Researcher: The target is dTTP/UTP pyrophosphatase from Geobacter metallireducens: MPENSRIVLASASPRRLELLASAGIEFDVFASDIPEEPIPGEAPADFSVRLAKDKAVATAARSEGRWFIGADTIVVCDGEIMGKPADGADAVRMLKKLSGVPHEVITGYAIYDKARDGILCKAVVTKVFFKPLRDEEITAYVATGCPMDKAGAYAIQGGAACMVERIDGSYTNVVGLPLCEVVEDLRTMGAL

The starting minibinder is: SLEDEVREVLAELQRESPGGRVILPLSPDESDEELAETVRRWIEAVEAAGRDMSMRVVVFVPSEDQARRLEERFGESASIASDLEDFRAALRR

Backbone model:
């Protein structure tokens, strides 16, 4: 059989498709459900890396390809890992907690070489600084529905861009995939 | 199982096809609105990535009724299949 060089993005996040596509990389998208439960005492970065690894490996078991990219992005503020809001009131709570203070966006990613059964795992941390948010800004943003499928109830692209004063780190990491790091690792591992 | 059959179809295409597919095996247990929301979001992401990427959305849902309803809404932007033969054909386009 010819050697398979197929790259697969093992993600249920369309934003990661957009990011990886922007690098001009040819890939398929296929994702598997995995348990997303934290382990008690698990550090946030370890949690995100474990989920990224589990997504890559689970997808590799259920599909074809050679290089499987898994990723998981979390927002951490004042010791709380902030997932997707449960409802609008939870989105308001999260945005109020993020208002006027720095928080961390952590993306764990994994690149699994199915042919060699080898895996590279990394976490990338970016500090994000929100301006103080007005109650009416929070209410208006939550009313759009945009927060509901996003960690920390926001996405730096779009309507929440005006809430971010600055970042210290990788913009693409905040969006959902640290593109510089991922592409360099793909090249180093021989996928590109 | 159906999951095993989907895996086998993907294995057949490993040698034949370059990348550029968003492959969505969806559950018939989800509501029409949940399925439509998922498909719409992926179509939007593919369109945002630009046409020079040549990416396309391929949906598999093992329910003829749900597939037909998705086809009515999204058939110009996605390939929708309810059986493995149509799924295989869609993956090859």
């Amino acid at each position: 059989m010819p050697e398979n060089s197929r790259i697969v993005l093992a993600s249920a996040s369309p934003r990661r498709l957009e990011l990886l596509a922007s690098a001009g990389i040819e890939f398929d998208v296929f994702a598997s459900d995995i348990p997303e439960e934290p382990i008690p005492g698990e550090a946030p970065a370890d949690f995100s890396v474990r989920l990224a690894k589990d997504k890559a490996v689970a997808t590799a078991a259920r599909s074809e390809g050679r290089w499987f990219i898994g990723a998981d992005t979390i927002v951490v503020c004042d010791g709380e890992i902030m997932g997707k809001p449960a409802d609008g009131a939870d989105a308001v709570r999260m945005l109020k907690k993020l208002s006027g203070v720095p928080h961390e966006v952590i993306t764990g990613y994994a690149i699994y070489d199915k042919a060699r059964d080898g895996i590279l795992c990394k976490a990338v941390v970016t500090k994000v600084f929100f301006k103080p948010l007005r109650d009416e800004e929070i209410t208006a943003y939550v009313a759009t529905g945009c927060p509901m499928d996003k960690a920390g109830a926001y996405a730096i692209q779009g309507g929440a861009a005006c809430m971010v004063e600055r970042i210290d780190g990788s913009y693409t990491n905040v969006v959902g995939l640290p593109l510089c790091e991922v592409v360099e690792d793909l090249r180093t591992m021989g996928a590109l | 199982s159906l999951e095993d059959e989907v895996r086998e179809v993907l294995a057949e295409l490993q040698r034949e096809s370059p990348g550029g597919r968003v492959i969505l095996p969806l559950s018939p247990d989800e509501s029409d609105e949940e399925l439509a929301e998922t498909v719409r979001r992926w179509i939007e992401a593919v369109e945002a990535a630009g046409r020079d990427m040549s990416m396309r959305v391929v949906v598999f849902v093992p329910s003829e009724d749900q597939a037909r309803r998705l086809e009515e809404r999204f058939g110009e932007s996605a390939s929708i299949a309810s059986d493995l033969e149509d799924f295989r054909a869609a993956l090859r386009r």

Modeller: All structures and binding outcomes here are predictions from modelled target–binder complexes, not measurements.

Researcher: Binder Leu10, in the first helix, rests against target Phe30 and Ser63. Would Leu10Phe be considered an affinity-maturing change?

Modeller: No, it probably erodes predicted affinity, so the starting design remains the parent, the best so far on which each step builds. The ring keeps both partners and reaches target Asp28, but neighbouring contacts shift, perhaps to accommodate its bulk.

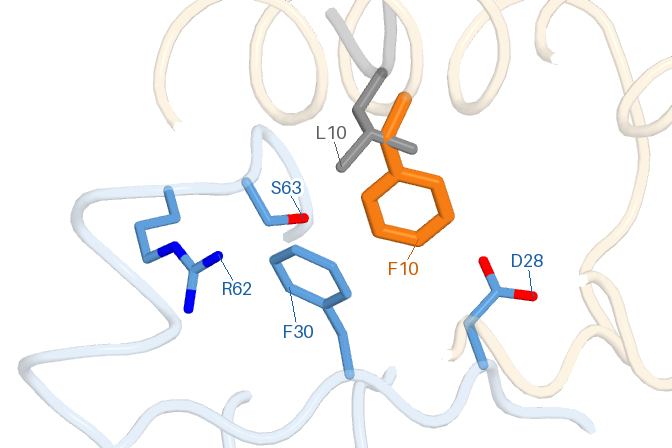
Leu10Phe near target Asp28, Phe30, Arg62 and Ser63, with the old side chain gray, the new one orange and target residues blue. The close-ups each come from a single predicted structure, whose polar contacts are dashed; a bond that most other predictions lack is treated as absent in the text.

Researcher: Binder Gly19 grazes target Arg6, Glu26 and Asp28; Trp42 covers target Ala12, Ser13, Pro14, Leu17 and Val29; Met55 meets target Leu17 and Phe27. Assess whether Gly19Asn, Trp42Ala and Met55Tyr together damage binding.

Modeller: They do; predicted binding suffers badly, and the parent stays. The binder can no longer be placed reliably. Losing the large tryptophan surface is a plausible cause, though this step cannot separate the changes.

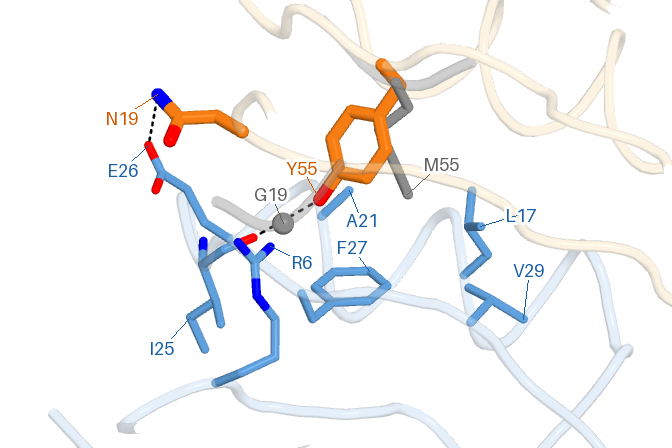
Met55Tyr and Gly19Asn, with target Arg6, Leu17, Glu26 and Phe27 among the residues drawn.

Researcher: Arg21, on the binder's first strand, forms a salt bridge with target Asp28, sits near target Arg6 and pairs backbones with target Val29. Does Arg21Asn do anything to binding at all?

Modeller: Yes, it probably weakens it in the model, so arginine stays. Asparagine preserves the backbone hydrogen bonds here but loses the salt bridge and packing against target Asp28, which may account for the difference.

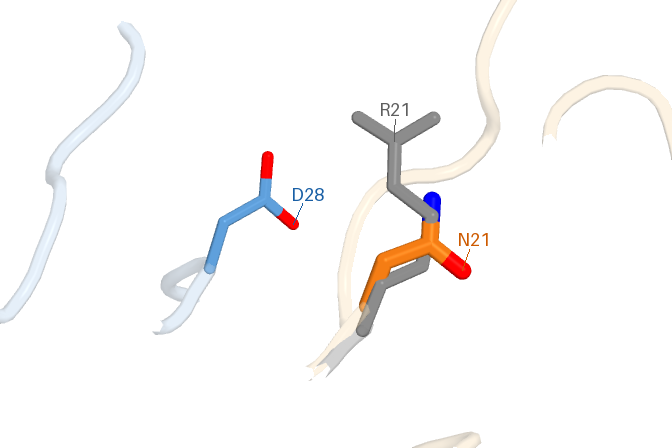
Arg21Asn beside target Asp28.

Researcher: Binder Pro18 has a backbone hydrogen bond with target Arg6, Trp42 covers the patch around target Pro14, and Met53 touches target Ala21. Would Pro18Tyr, Trp42Phe and Met53Leu together mature affinity?

Modeller: Yes, they mature predicted affinity, and all are carried forward. Tyr18 lies against target Met1 and Arg6 and hydrogen-bonds to the backbone of target Ile7. Phe42 holds the patch except for target Val29, while Leu53 adds target Gly24. The added loop contacts may help, but no single change can take the credit.

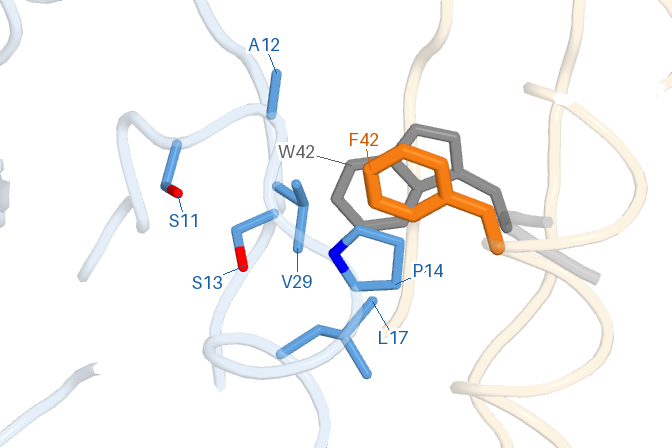
Trp42Phe against target Ser11 through Pro14, Leu17 and Val29.

Researcher: Arg7, in the binder's first helix, leans on target Arg62. Assess whether Arg7Asp damages binding.

Modeller: It doesn't; predicted binding improves, and Asp7 joins the parent. It still touches target Arg62 and now forms a salt bridge with it. Replacing a like charge with an opposite one is the likely benefit.

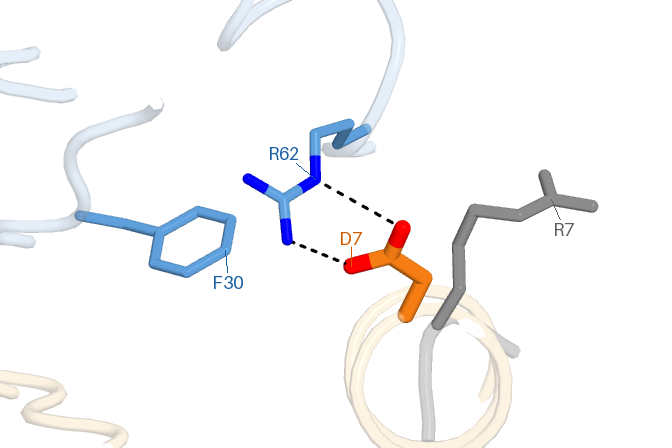
Arg7Asp with target Phe30 and Arg62.

Researcher: Phe42, in the binder's second helix, covers target Ala12, Ser13, Pro14 and Leu17. Does Phe42Ala do anything to binding?

Modeller: Yes, it greatly weakens predicted binding and is dropped. Alanine makes no lasting contact with the target. A methyl group seems too small to bury this largely nonpolar patch, which also fits the earlier result involving Trp42Ala.

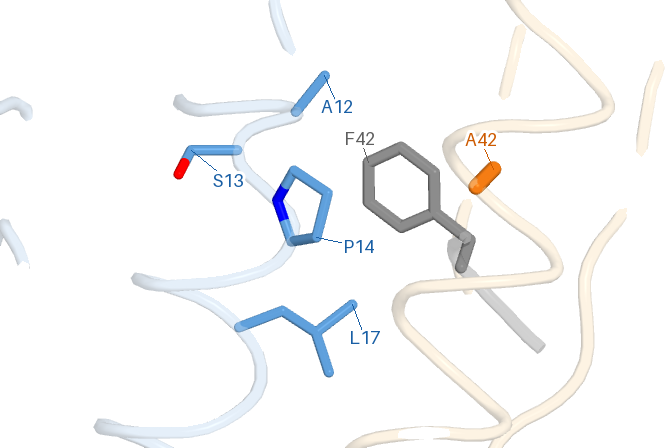
Phe42Ala facing target Ala12, Ser13, Pro14 and Leu17.

Researcher: Gln14, in the binder's first helix, hydrogen-bonds to target Ser63 and the backbone of target Glu64. Would Gln14Leu mature affinity?

Modeller: No, predicted affinity stays about flat, and glutamine remains. Leucine gives up those bonds but still nestles against both residues and keeps a backbone bond with target Arg6. The lost bonds may be worth little because water competes for them.

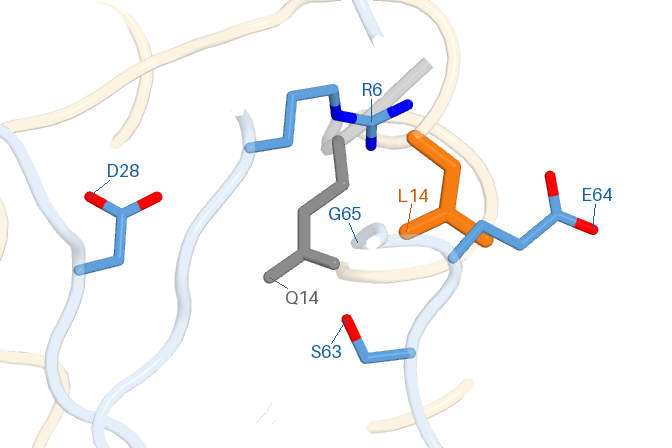
Gln14Leu among target Arg6, Asp28, Ser63, Glu64 and Gly65.

Researcher: Binder Asp7 has its salt bridge with target Arg62. Assess whether Asp7Glu damages binding.

Modeller: It does; computed binding suffers, so aspartate stays. Glutamate has the same charge but finds no stable partner, and binder Leu10 leaves target Phe30. Side-chain length seems to matter here as well as charge.

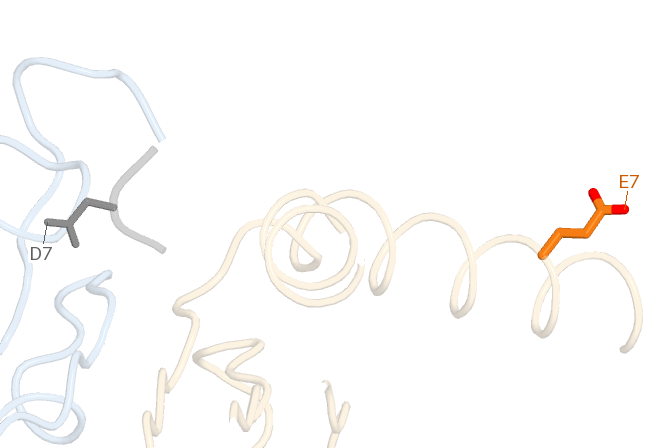
Asp7Glu, with the parent overlaid on the new pose.

Researcher: In the binder's loops, Gly19 makes a backbone hydrogen bond with target Asp28, and Leu53 touches target Ala21. Do Gly19Pro and Leu53Met together do anything?

Modeller: Not really, the pair is predicted to be neutral, and the parent stands. Pro19 only brushes target Arg6, Glu26 and Asp28, while Met53 meets target Ala21 and Gly24. Binder Gly20 loses its backbone bond to target Phe27, so small gains and losses may cancel.

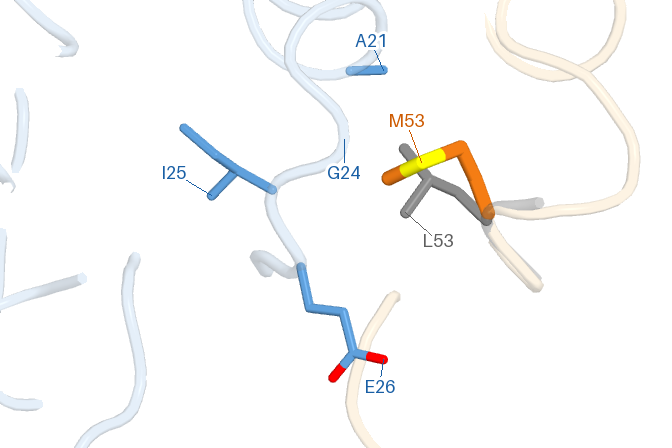
Leu53Met near target Ala21, Gly24, Ile25 and Glu26.

Researcher: Binder Phe42 still sits on target Ala12 through Pro14 and Leu17. Would Phe42Trp alone be an affinity-maturing change?

Modeller: No, it erodes predicted affinity and is not kept. Tryptophan adds target Val29, but binder Asp7 and Leu10 lose target Arg62 and Phe30, respectively. The larger ring may shift this parent at the first helix's expense.

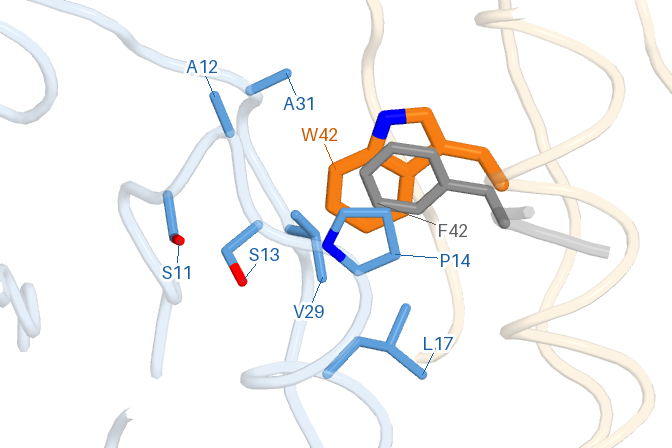
Phe42Trp with target Ser11 through Pro14, Leu17, Val29 and Ala31.

Researcher: Binder Tyr18 contacts target Met1, Arg6 and Ile7, Phe42 covers the same patch, and Ala48, in the second helix, touches target Glu18. Assess whether combining Tyr18Pro, Phe42Trp and Ala48Arg damages binding.

Modeller: It doesn't; predicted binding improves, making this the parent. Arg48 forms a salt bridge with target Glu18, Trp42 extends to target Val29 and Ala31, and Pro18 just skims target Glu26. The new charge pair is a plausible contributor, but its effect is not isolated. The first helix loses the same contacts as with Phe42Trp alone, so those losses cannot by themselves explain either outcome.

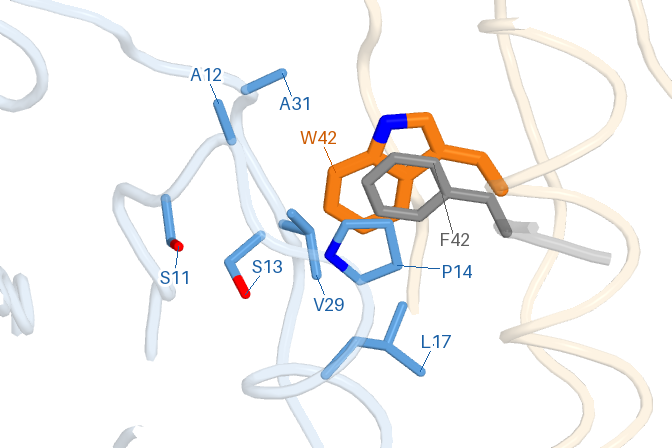
Phe42Trp in the combined variant, with target Ser11 through Pro14, Leu17, Val29 and Ala31.

Researcher: Binder Gly19 now only grazes target Glu26. Does Gly19Pro do anything on this parent?

Modeller: Yes, it slightly strengthens predicted binding and is kept. Proline settles against target Arg6 and Glu26. Binder Asp7 and Leu10 regain their partners, although Arg21 loses its salt bridge to target Asp28. Proline may stiffen the loop usefully, but its earlier neutral showing alongside Leu53Met suggests that context matters.

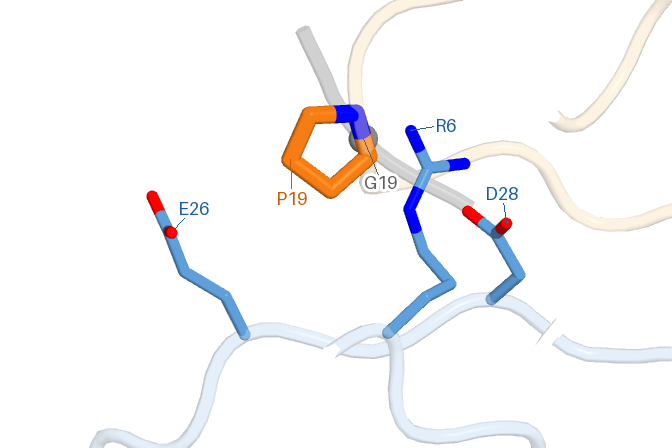
Gly19Pro near target Arg6, Glu26 and Asp28, with the parent overlaid on the new pose.

Researcher: Binder Trp42 covers the patch around target Pro14 and Leu17, and Leu53 meets target Ala21. Would Trp42Asp with Leu53Pro mature affinity?

Modeller: No, predicted affinity erodes sharply, and neither is kept. The model gives no dependable binding arrangement. Burying a charge against nonpolar residues is probably costly, and proline may also distort the loop.

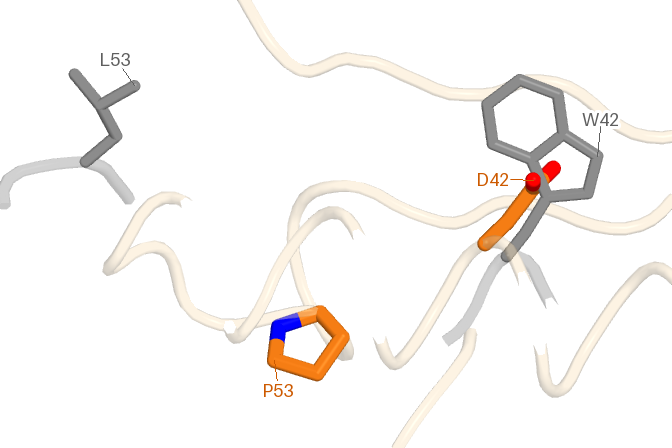
Trp42Asp and Leu53Pro, with the parent superimposed on the new pose.

Researcher: Binder Arg21 and Ile23 form backbone bonds along target Asp28, Val29 and Ala31, while Leu53 touches target Ala21. Assess whether Arg21Ile, Ile23Arg and Leu53Ile together damage binding.

Modeller: They do; modelled binding suffers severely, and the parent stays. No trustworthy placement emerges, so there are no contacts to explain why. The new side chains might disturb the strand that pairs with the target.

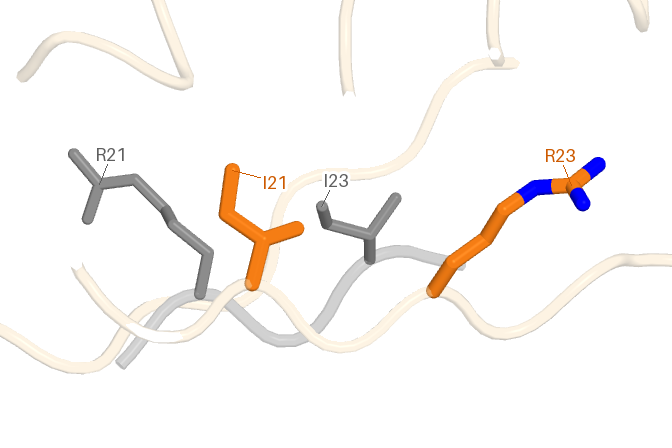
Ile23Arg and Arg21Ile, with the parent laid over the new pose.

Researcher: Met55, in a binder loop, lies against target Leu17 and Phe27. Does Met55Glu do anything to binding at all?

Modeller: Not really, it's neutral in the prediction, and methionine remains. Glutamate has no consistent target contact, while binder Glu3 gains a salt bridge with target Arg62. That may compensate, or the methionine may contribute little.

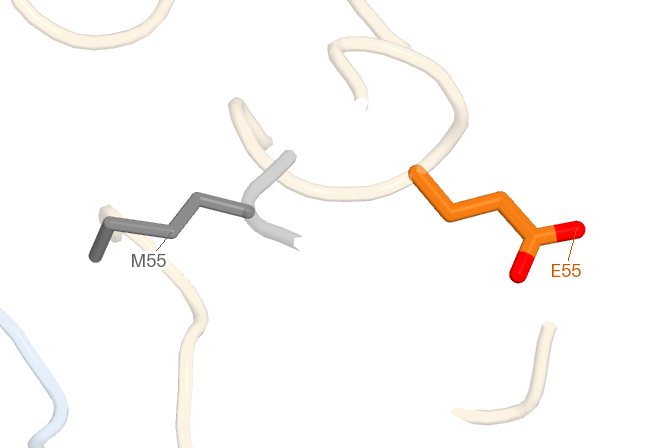
Met55Glu, with the parent overlaid on the new pose.

Researcher: Binder Leu10 touches target Phe30, and Arg41, in the second helix, forms a salt bridge with target Asp149. Would Leu10Val with Arg41Asp be considered affinity-maturing?

Modeller: Yes, predicted affinity matures greatly, and both enter the parent. Val10 keeps target Phe30, while Asp41 gives up the bridge and scarcely reaches target Pro14. Binder Gln14, Pro19 and Val46 gain packing against target Arg6, Phe27 and Leu17, respectively. The binder may seat better overall, but the contacts explain neither the size of the gain nor which change supplies it.

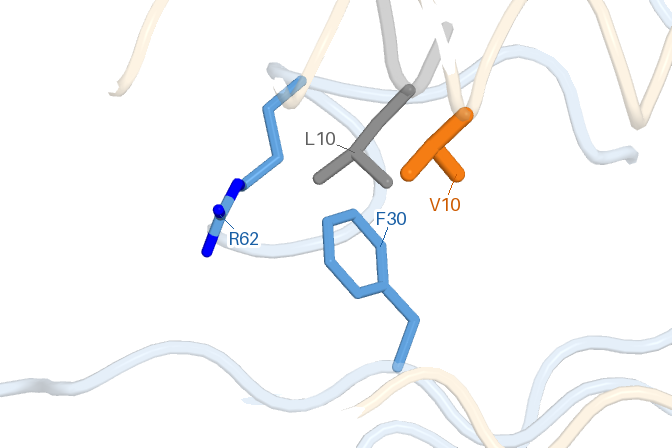
Leu10Val beside target Phe30 and Arg62.

Researcher: In the binder's helices, Ala11 touches target Glu64, and Ala45 touches target Pro14 and Glu18. Assess whether Ala11Lys with Ala45Ile damages binding.

Modeller: It does; predicted binding suffers, and both alanines stay. Lys11 spreads across target Arg62, Ser63 and Glu64 without a salt bridge. Ile45 adds target Leu17, but binder Val46 loses that contact and Arg48 loses its packing against target Glu18. The added bulk may displace useful neighbours.

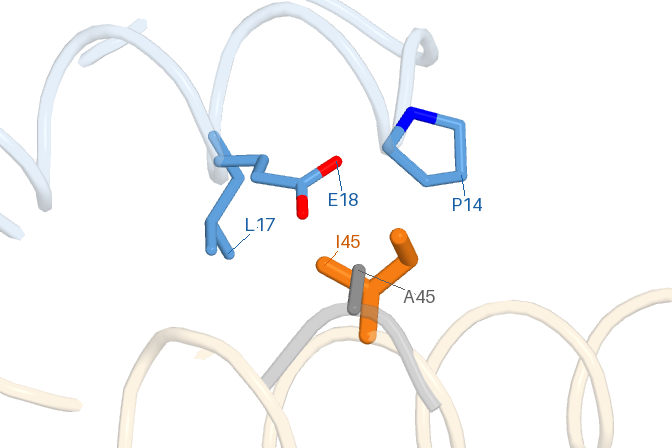
Ala45Ile against target Pro14, Leu17 and Glu18.

Researcher: Which design is best overall?

Modeller: The parent that gains Leu10Val and Arg41Asp, which is predicted to bind far better than the start. It also carries Arg7Asp, Gly19Pro, Ala48Arg and Met53Leu: SLEDEVDEVVAELQRESPPGRVILPLSPDESDEELAETVRDWIEAVERAGRDLSMRVVVFVPSEDQARRLEERFGESASIASDLEDFRAALRR

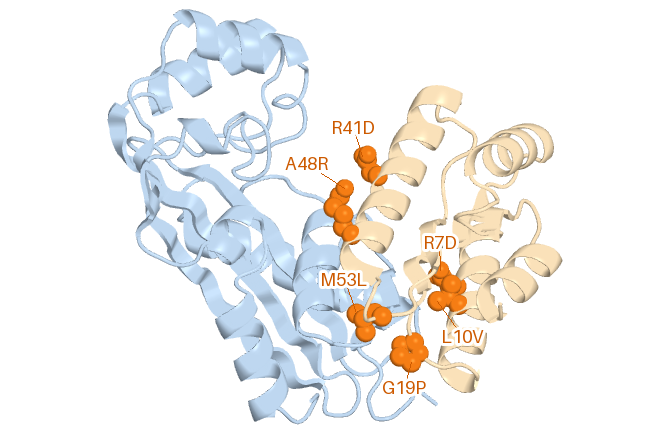
The whole final complex, with the target pale blue, the binder pale orange and side chains that differ from the start as orange spheres.

Researcher: What does this target want from a binder?

Modeller: The predictions favor an aromatic residue at binder position 42, covering target Ala12 through Pro14 and Leu17. Both phenylalanine and tryptophan appear in improved designs, though phenylalanine does better in the only direct comparison. Binder residues 20 to 23 supply backbone pairing with target Phe27 and Val29, with a small, context-dependent benefit from proline at 19.

Around that core, the favored designs place a short acid at 7 opposite target Arg62 and arginine at 48 opposite target Glu18. Valine at 10, against target Phe30, is favored together with aspartate at 41. The evidence for these last three residues comes only from combined changes. Binder positions 14 and 55 tolerate leucine and glutamate, respectively.

The predictions argue against alanine at 42, glutamate at 7, and probably phenylalanine at 10 or asparagine at 21. They also disfavor the combinations that put an acid at 42, rewrite the strand at 21 and 23, or enlarge both alanines at 11 and 45.